# Substitutions in a minibinder against a GCN5 family acetyltransferase

The target was a GCN5 family acetyltransferase from Actinomycetes: MRIAGAAVTLREFDRDDTGRAHDIVGDPRVTDQLSFDAKSLEEAEFMVAGIVERAHREPRTEFYLAVDHGGALVGFVRLGLAGVHAAKLGYAIRADRWGRGHATDAVRTVLGLGFGVLNLRRISAAIGPDNLASVAVVERLGFTREGRIRDHVFTNGAWRDSILYSLLQPEWEAAARGSRPR

Starting minibinder: SNAELFTPDFVRKGLEVYRLYRQGQDAEDLINSYFSDEEVKELSRRYLKYLVDNPSAAPGGDFRI

All structures were computed rather than measured, and each effect on binding reflects how a structure prediction model rated the interface.

## R64W

In the binder's C-terminal loop, R64 hydrogen-bonded to target S162 and the backbones of Q33 and D161. Tryptophan here was disfavored by the calculation. It kept the S162 bond and spread against target L34 and A126 to G128, but the Q33 and D161 bonds disappeared, and binder I65 lost target L89 and N131. The bulky indole probably unsettled its neighbor.

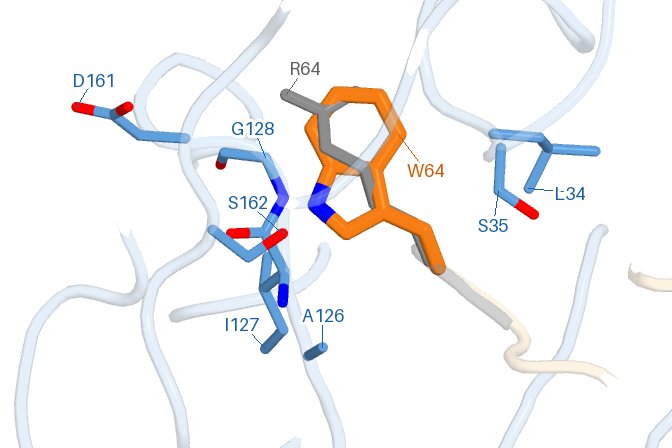
R64W, with the old side chain gray, the new one orange and target residues, including L34, S35, D161 and S162, blue. These views use one predicted model apiece and draw its polar contacts as dashes; a bond that most other predictions lack is treated as absent in the text.

## Y50D

Y50, on the binder's third helix, lay against target E43, F46 and M47 and hydrogen-bonded to K39. Predicted binding was weaker with aspartate. It formed a salt bridge to K39 but no longer reached M47, and its charge sat near E43. Lost ring packing and repulsion likely outweighed the new ion pair.

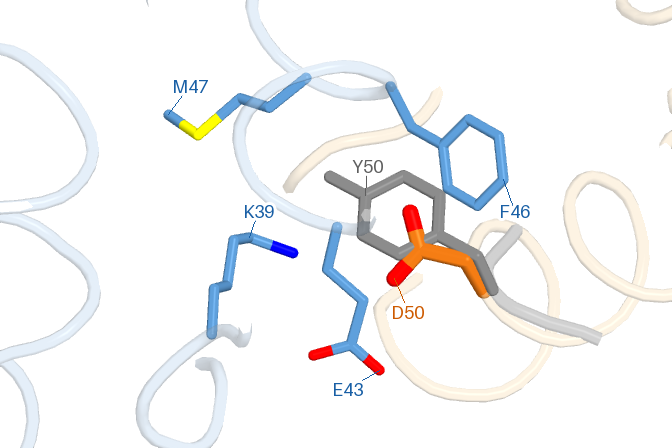
Y50D beside target K39, E43, F46 and M47.

## L43F

On the same helix, binder L43 rested on target F46. The phenylalanine candidate was inferior by the score. Its ring still met F46 but found no additional partner, while binder R46 lost its packing against target E42, suggesting that the larger side chain disturbed the local fit.

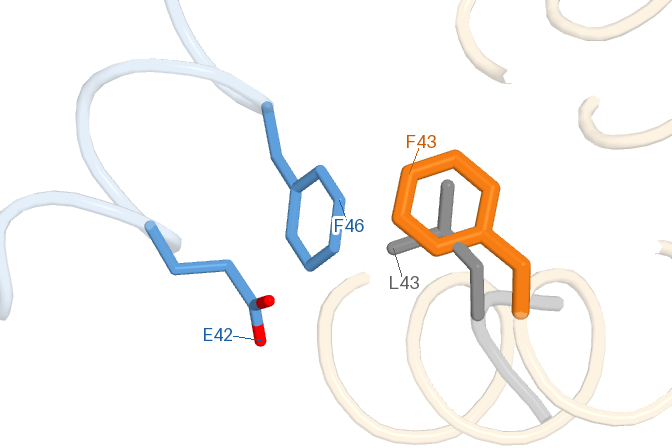
L43F with target E42 and F46.

## I65K

The binder's terminal residue, I65, nestled among target L89, G90, Y91 and I127. Substituting lysine was predicted to be deleterious. The backbone hydrogen bonds to target A126, G128 and N131 survived, but the side chain touched only Y91 and S134. A flexible, charged chain apparently suited this largely nonpolar site less well.

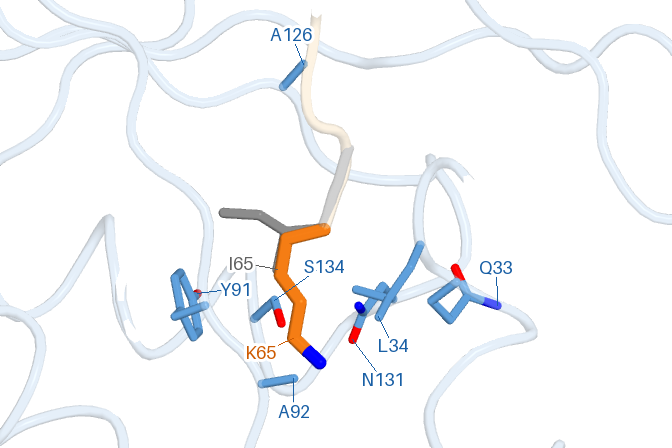
I65K among target Y91, A126, N131 and S134.

## Y50F

This substitution removed the hydroxyl through which binder Y50 bonded to target K39. It was predicted to be neutral, and the starting design remained the current lead. Phenylalanine retained contact with target E43, F46 and M47 and leaned on K39, so the ring seemed to matter more than the hydrogen bond.

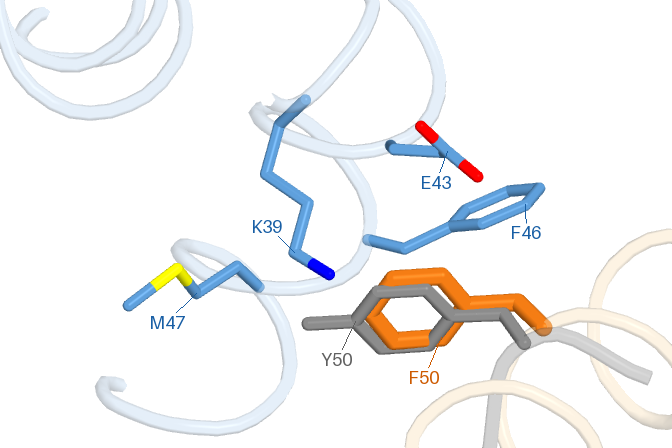
Y50F against target K39, E43, F46 and M47.

## P59W

P59, in the binder's C-terminal loop, only grazed target R54. The calculation disfavored tryptophan, which found no consistent partner on the target. Contacts shifted elsewhere: binder R12 gained a salt bridge to target E53, for example, while binder I65 lost target L89. These mixed changes offered no clear explanation, though proline may have helped shape the loop.

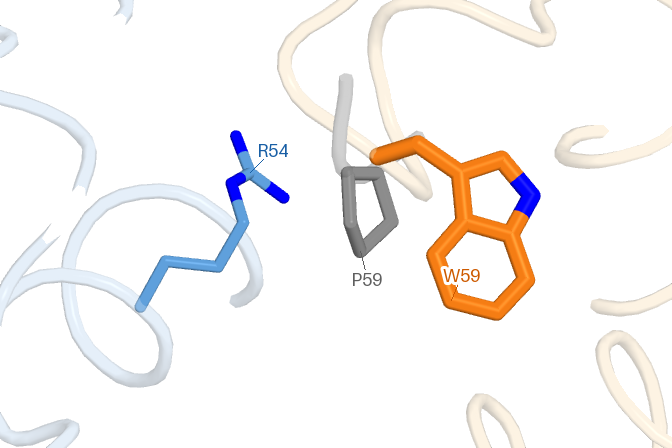
P59W near target R54.

## R46Y

From the third helix, binder R46 formed a salt bridge with target E42 and lay against both E42 and F46. Tyrosine was predicted to destabilize the complex severely. The binder could not be placed reliably, so new contacts could not be read. Losing the positive charge opposite an acidic stretch of target helix was a plausible cause.

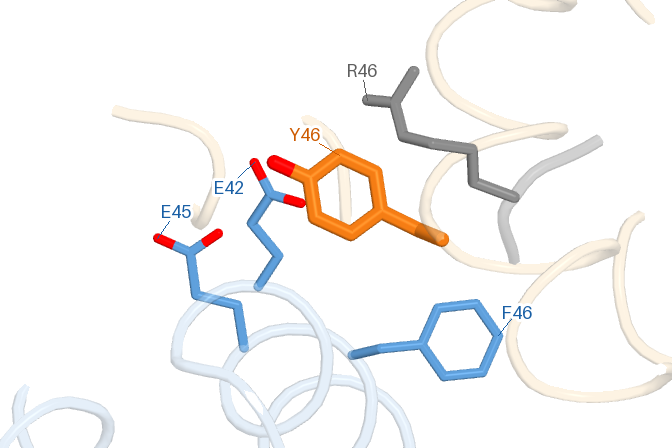
R46Y with target E42, E45 and F46.

## I65D

Aspartate replaced the binder isoleucine that contacted target L89, G90, Y91 and I127. Predicted binding was weaker than for the current lead. Only the G90 contact and the A126 backbone bond remained, and binder F63 lost target F36 and F76. As with lysine, charge seemed a poor replacement for hydrophobic packing.

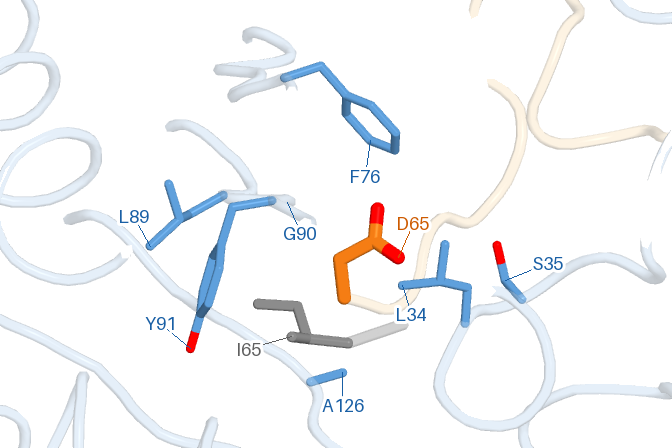
I65D among target F76, L89, G90, Y91 and A126.

## L15D

L15, on the binder's first helix, made only glancing contact with target E53. Aspartate was strongly favored by the calculation, and this candidate became the current lead. D15 formed salt bridges with target R54 and R57, which presumably outweighed the nearby like charge of E53. Elsewhere, binder R12 paired with E53, while binder Y47 and S56 gained hydrogen bonds to target R54 and S35, respectively.

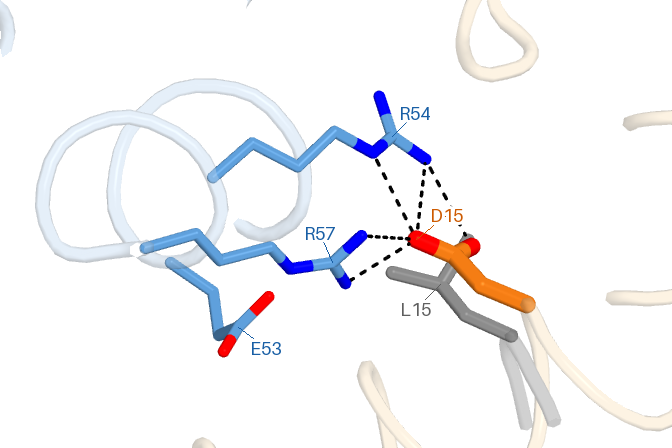
L15D beside target E53, R54 and R57.

## R64Y

In the current lead, binder R64 still bonded to target Q33, D161 and S162 and touched S35 and V153. Tyrosine left predicted binding about the same and was not kept. It gave up those side-chain bonds but held the backbone bonds to S35 and added packing with target A126 and H152, which may have compensated. Unlike tryptophan, it left the contacts of binder I65 intact.

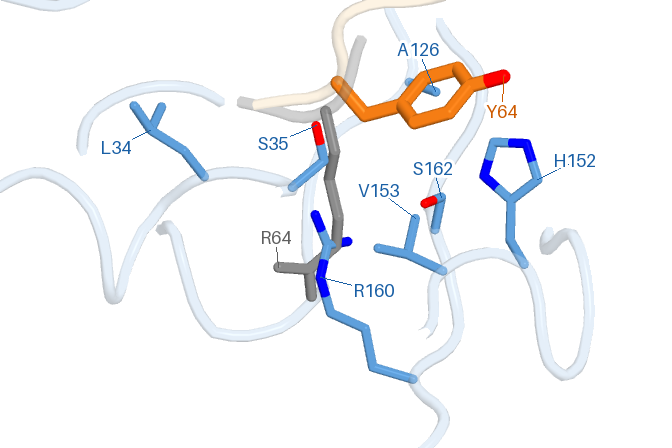
R64Y among target S35, A126, H152 and V153.

## Y50I

Isoleucine took the place of the binder ring that spanned target E43, F46 and M47. This candidate was far inferior by the score. I50 touched E43 and F46 but missed M47, and binder N54 lost its hydrogen bond to target K39. Hydrophobicity alone appeared insufficient without the reach and flat face of a ring.

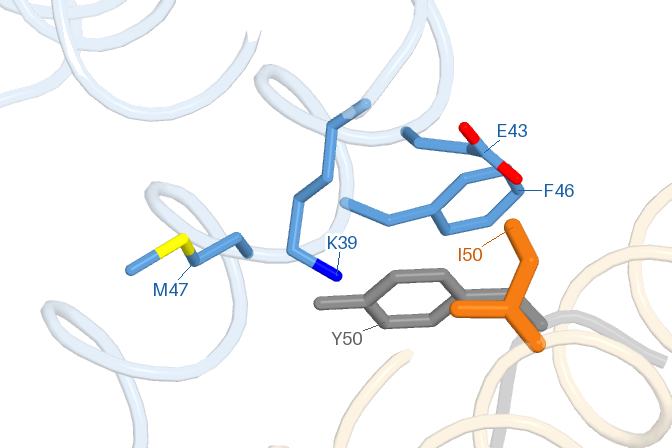
Y50I with target K39, E43, F46 and M47.

## F63D

Binder F63, in the C-terminal loop, sat among target L34, F36, F76, R78 and G90. Aspartate was predicted to destabilize the complex. It gained a salt bridge to R78 but kept only the G90 packing, and neighboring binder residues lost hydrogen bonds to target H152, S35 and N131. The ring probably anchored this whole segment.

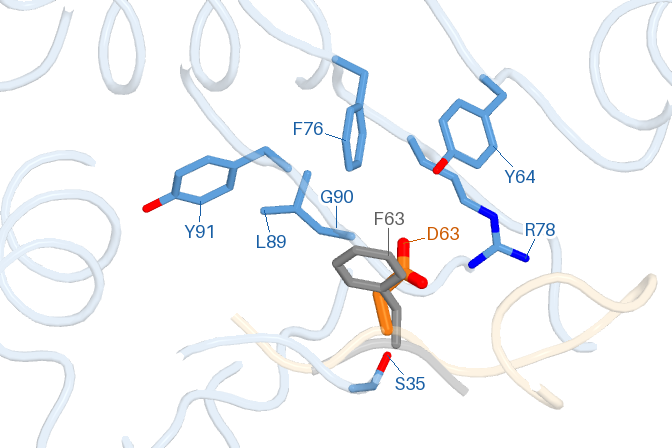
F63D among target S35, F76, R78 and G90.

## A57D

Earlier in that loop, binder A57 engaged target R54 through a backbone hydrogen bond. Aspartate was predicted to be beneficial and joined L15D in the current lead. It preserved that bond and added a salt bridge to target K39, the likeliest source of the gain. Binder Y50 and S56 also picked up hydrogen bonds to target M47 and R78, although binder D62 lost its bond to target H152.

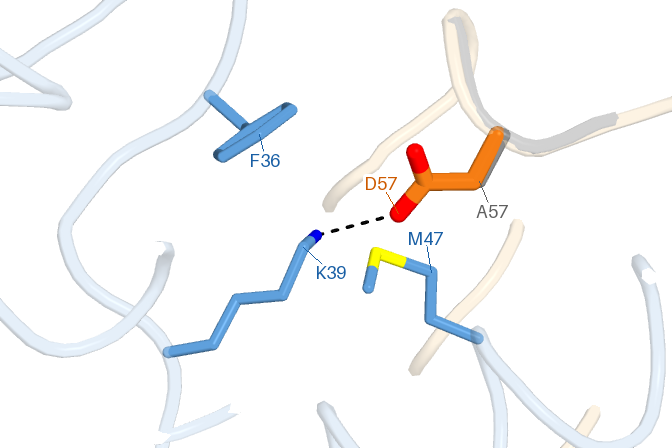
A57D near target F36, K39 and M47.

## Y50F revisited

The hydroxyl of binder Y50 now bonded to the backbone of target M47. Removing it was predicted to be neutral, so tyrosine stayed. Phenylalanine still covered target E43, F46 and M47, and binder D62 regained its bond to target H152. The hydroxyl appeared dispensable in this setting too.

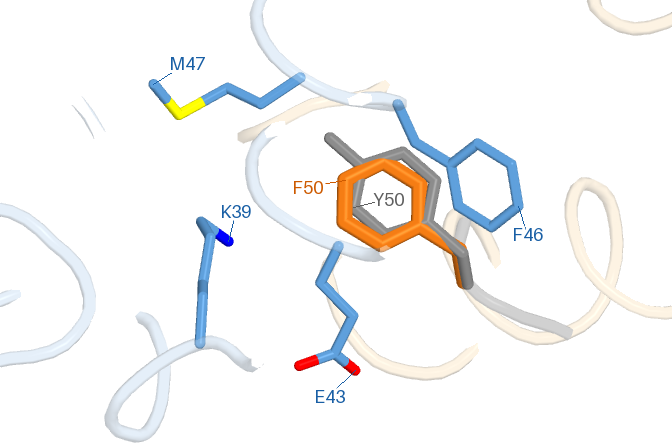
Y50F beside target K39, E43, F46 and M47.

## Y50G

Glycine removed the entire side chain with which binder Y50 contacted target E43, F46 and M47. Predicted binding was much weaker. G50 made no lasting contact with the target, and binder S56 lost its backbone bond to target R78. Besides leaving that surface uncovered, glycine may have loosened the binder's helix.

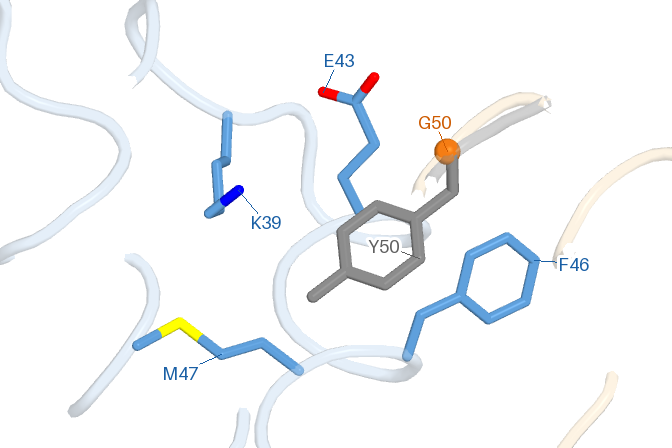
Y50G with target K39, E43, F46 and M47.

## F6L

F6, in the binder's N-terminal loop, lay against target E45, F46 and A49, with its backbone bonded to target R15. The leucine candidate was superior by the score and became the current lead. L6 kept all these contacts and added packing with R15, while binder N2 and A3 gained hydrogen bonds to E45. The smaller side chain may have let the N-terminus settle closer.

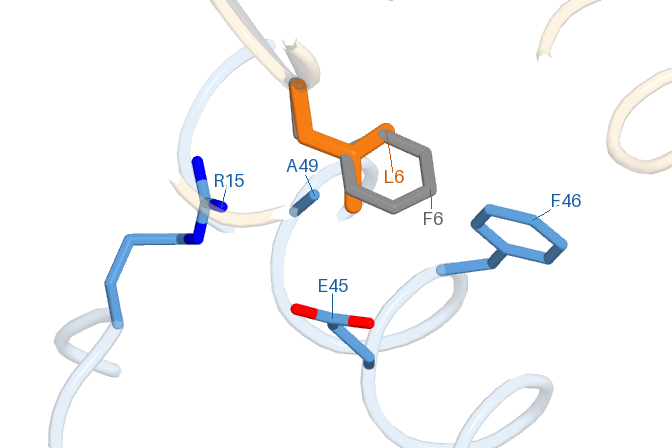
F6L among target R15, E45, F46 and A49.

## Y47F

On the third helix, binder Y47 touched target F46 and hydrogen-bonded to target R54. Phenylalanine was neither favored nor disfavored by the calculation and was not adopted. The F46 contact persisted, the R54 bond disappeared, and binder N54 gained a bond to target E43. The hydroxyl seemed to contribute little on balance.

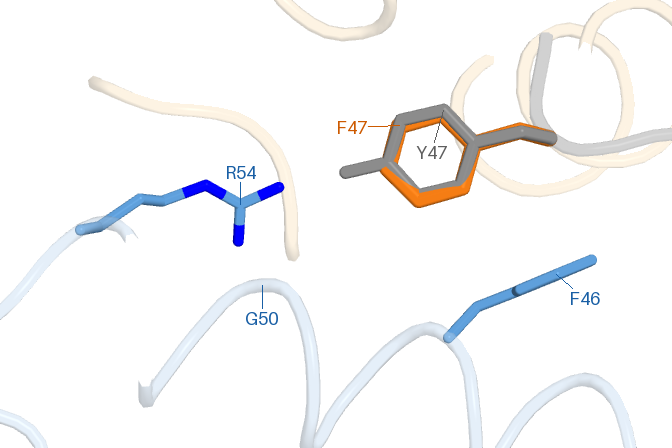
Y47F with target F46, G50 and R54.

## The resulting design

The best candidate carried F6L, L15D and A57D. It was far superior to the starting design by the score, and its interface was predicted with confidence.

Final sequence: SNAELLTPDFVRKGDEVYRLYRQGQDAEDLINSYFSDEEVKELSRRYLKYLVDNPSDAPGGDFRI

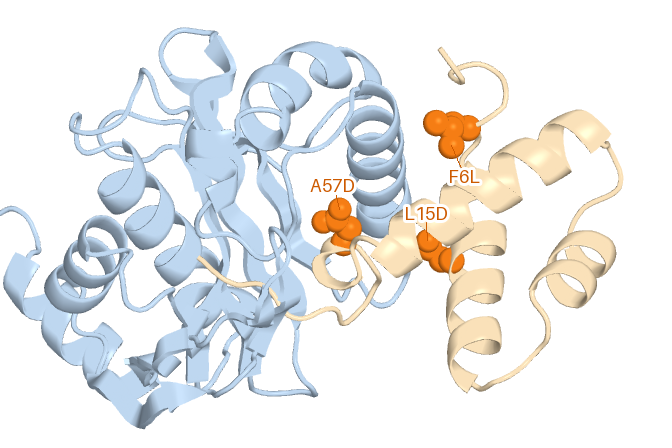
The final complex, with the target pale blue, the binder pale orange and the side chains of F6L, L15D and A57D as orange spheres.

## What this target wants from a binder

The predictions favored nonpolar packing in two regions. Around target F46, they called for an aromatic ring at binder position 50 and preferred leucine to phenylalanine at 6 and 43, while the tyrosine hydroxyls at 47 and 50 were optional. Against the target's strands and adjoining loops, they favored hydrophobic F63 and I65 in the binder's tail, with either arginine or tyrosine at 64.

Around these patches, the calculation rewarded complementary charge: binder R46 opposite target E42, binder D15 opposite target R54 and R57, and binder D57 opposite target K39. Aspartate was favored where the old side chain did little and a basic partner lay within reach. The predictions argued against trading well-packed side chains at binder positions 50, 63 or 65 for charged ones, even when a salt bridge formed. They also disfavored tryptophan at 59 or 64 and, most strongly, tyrosine at 46 and isoleucine or glycine at 50.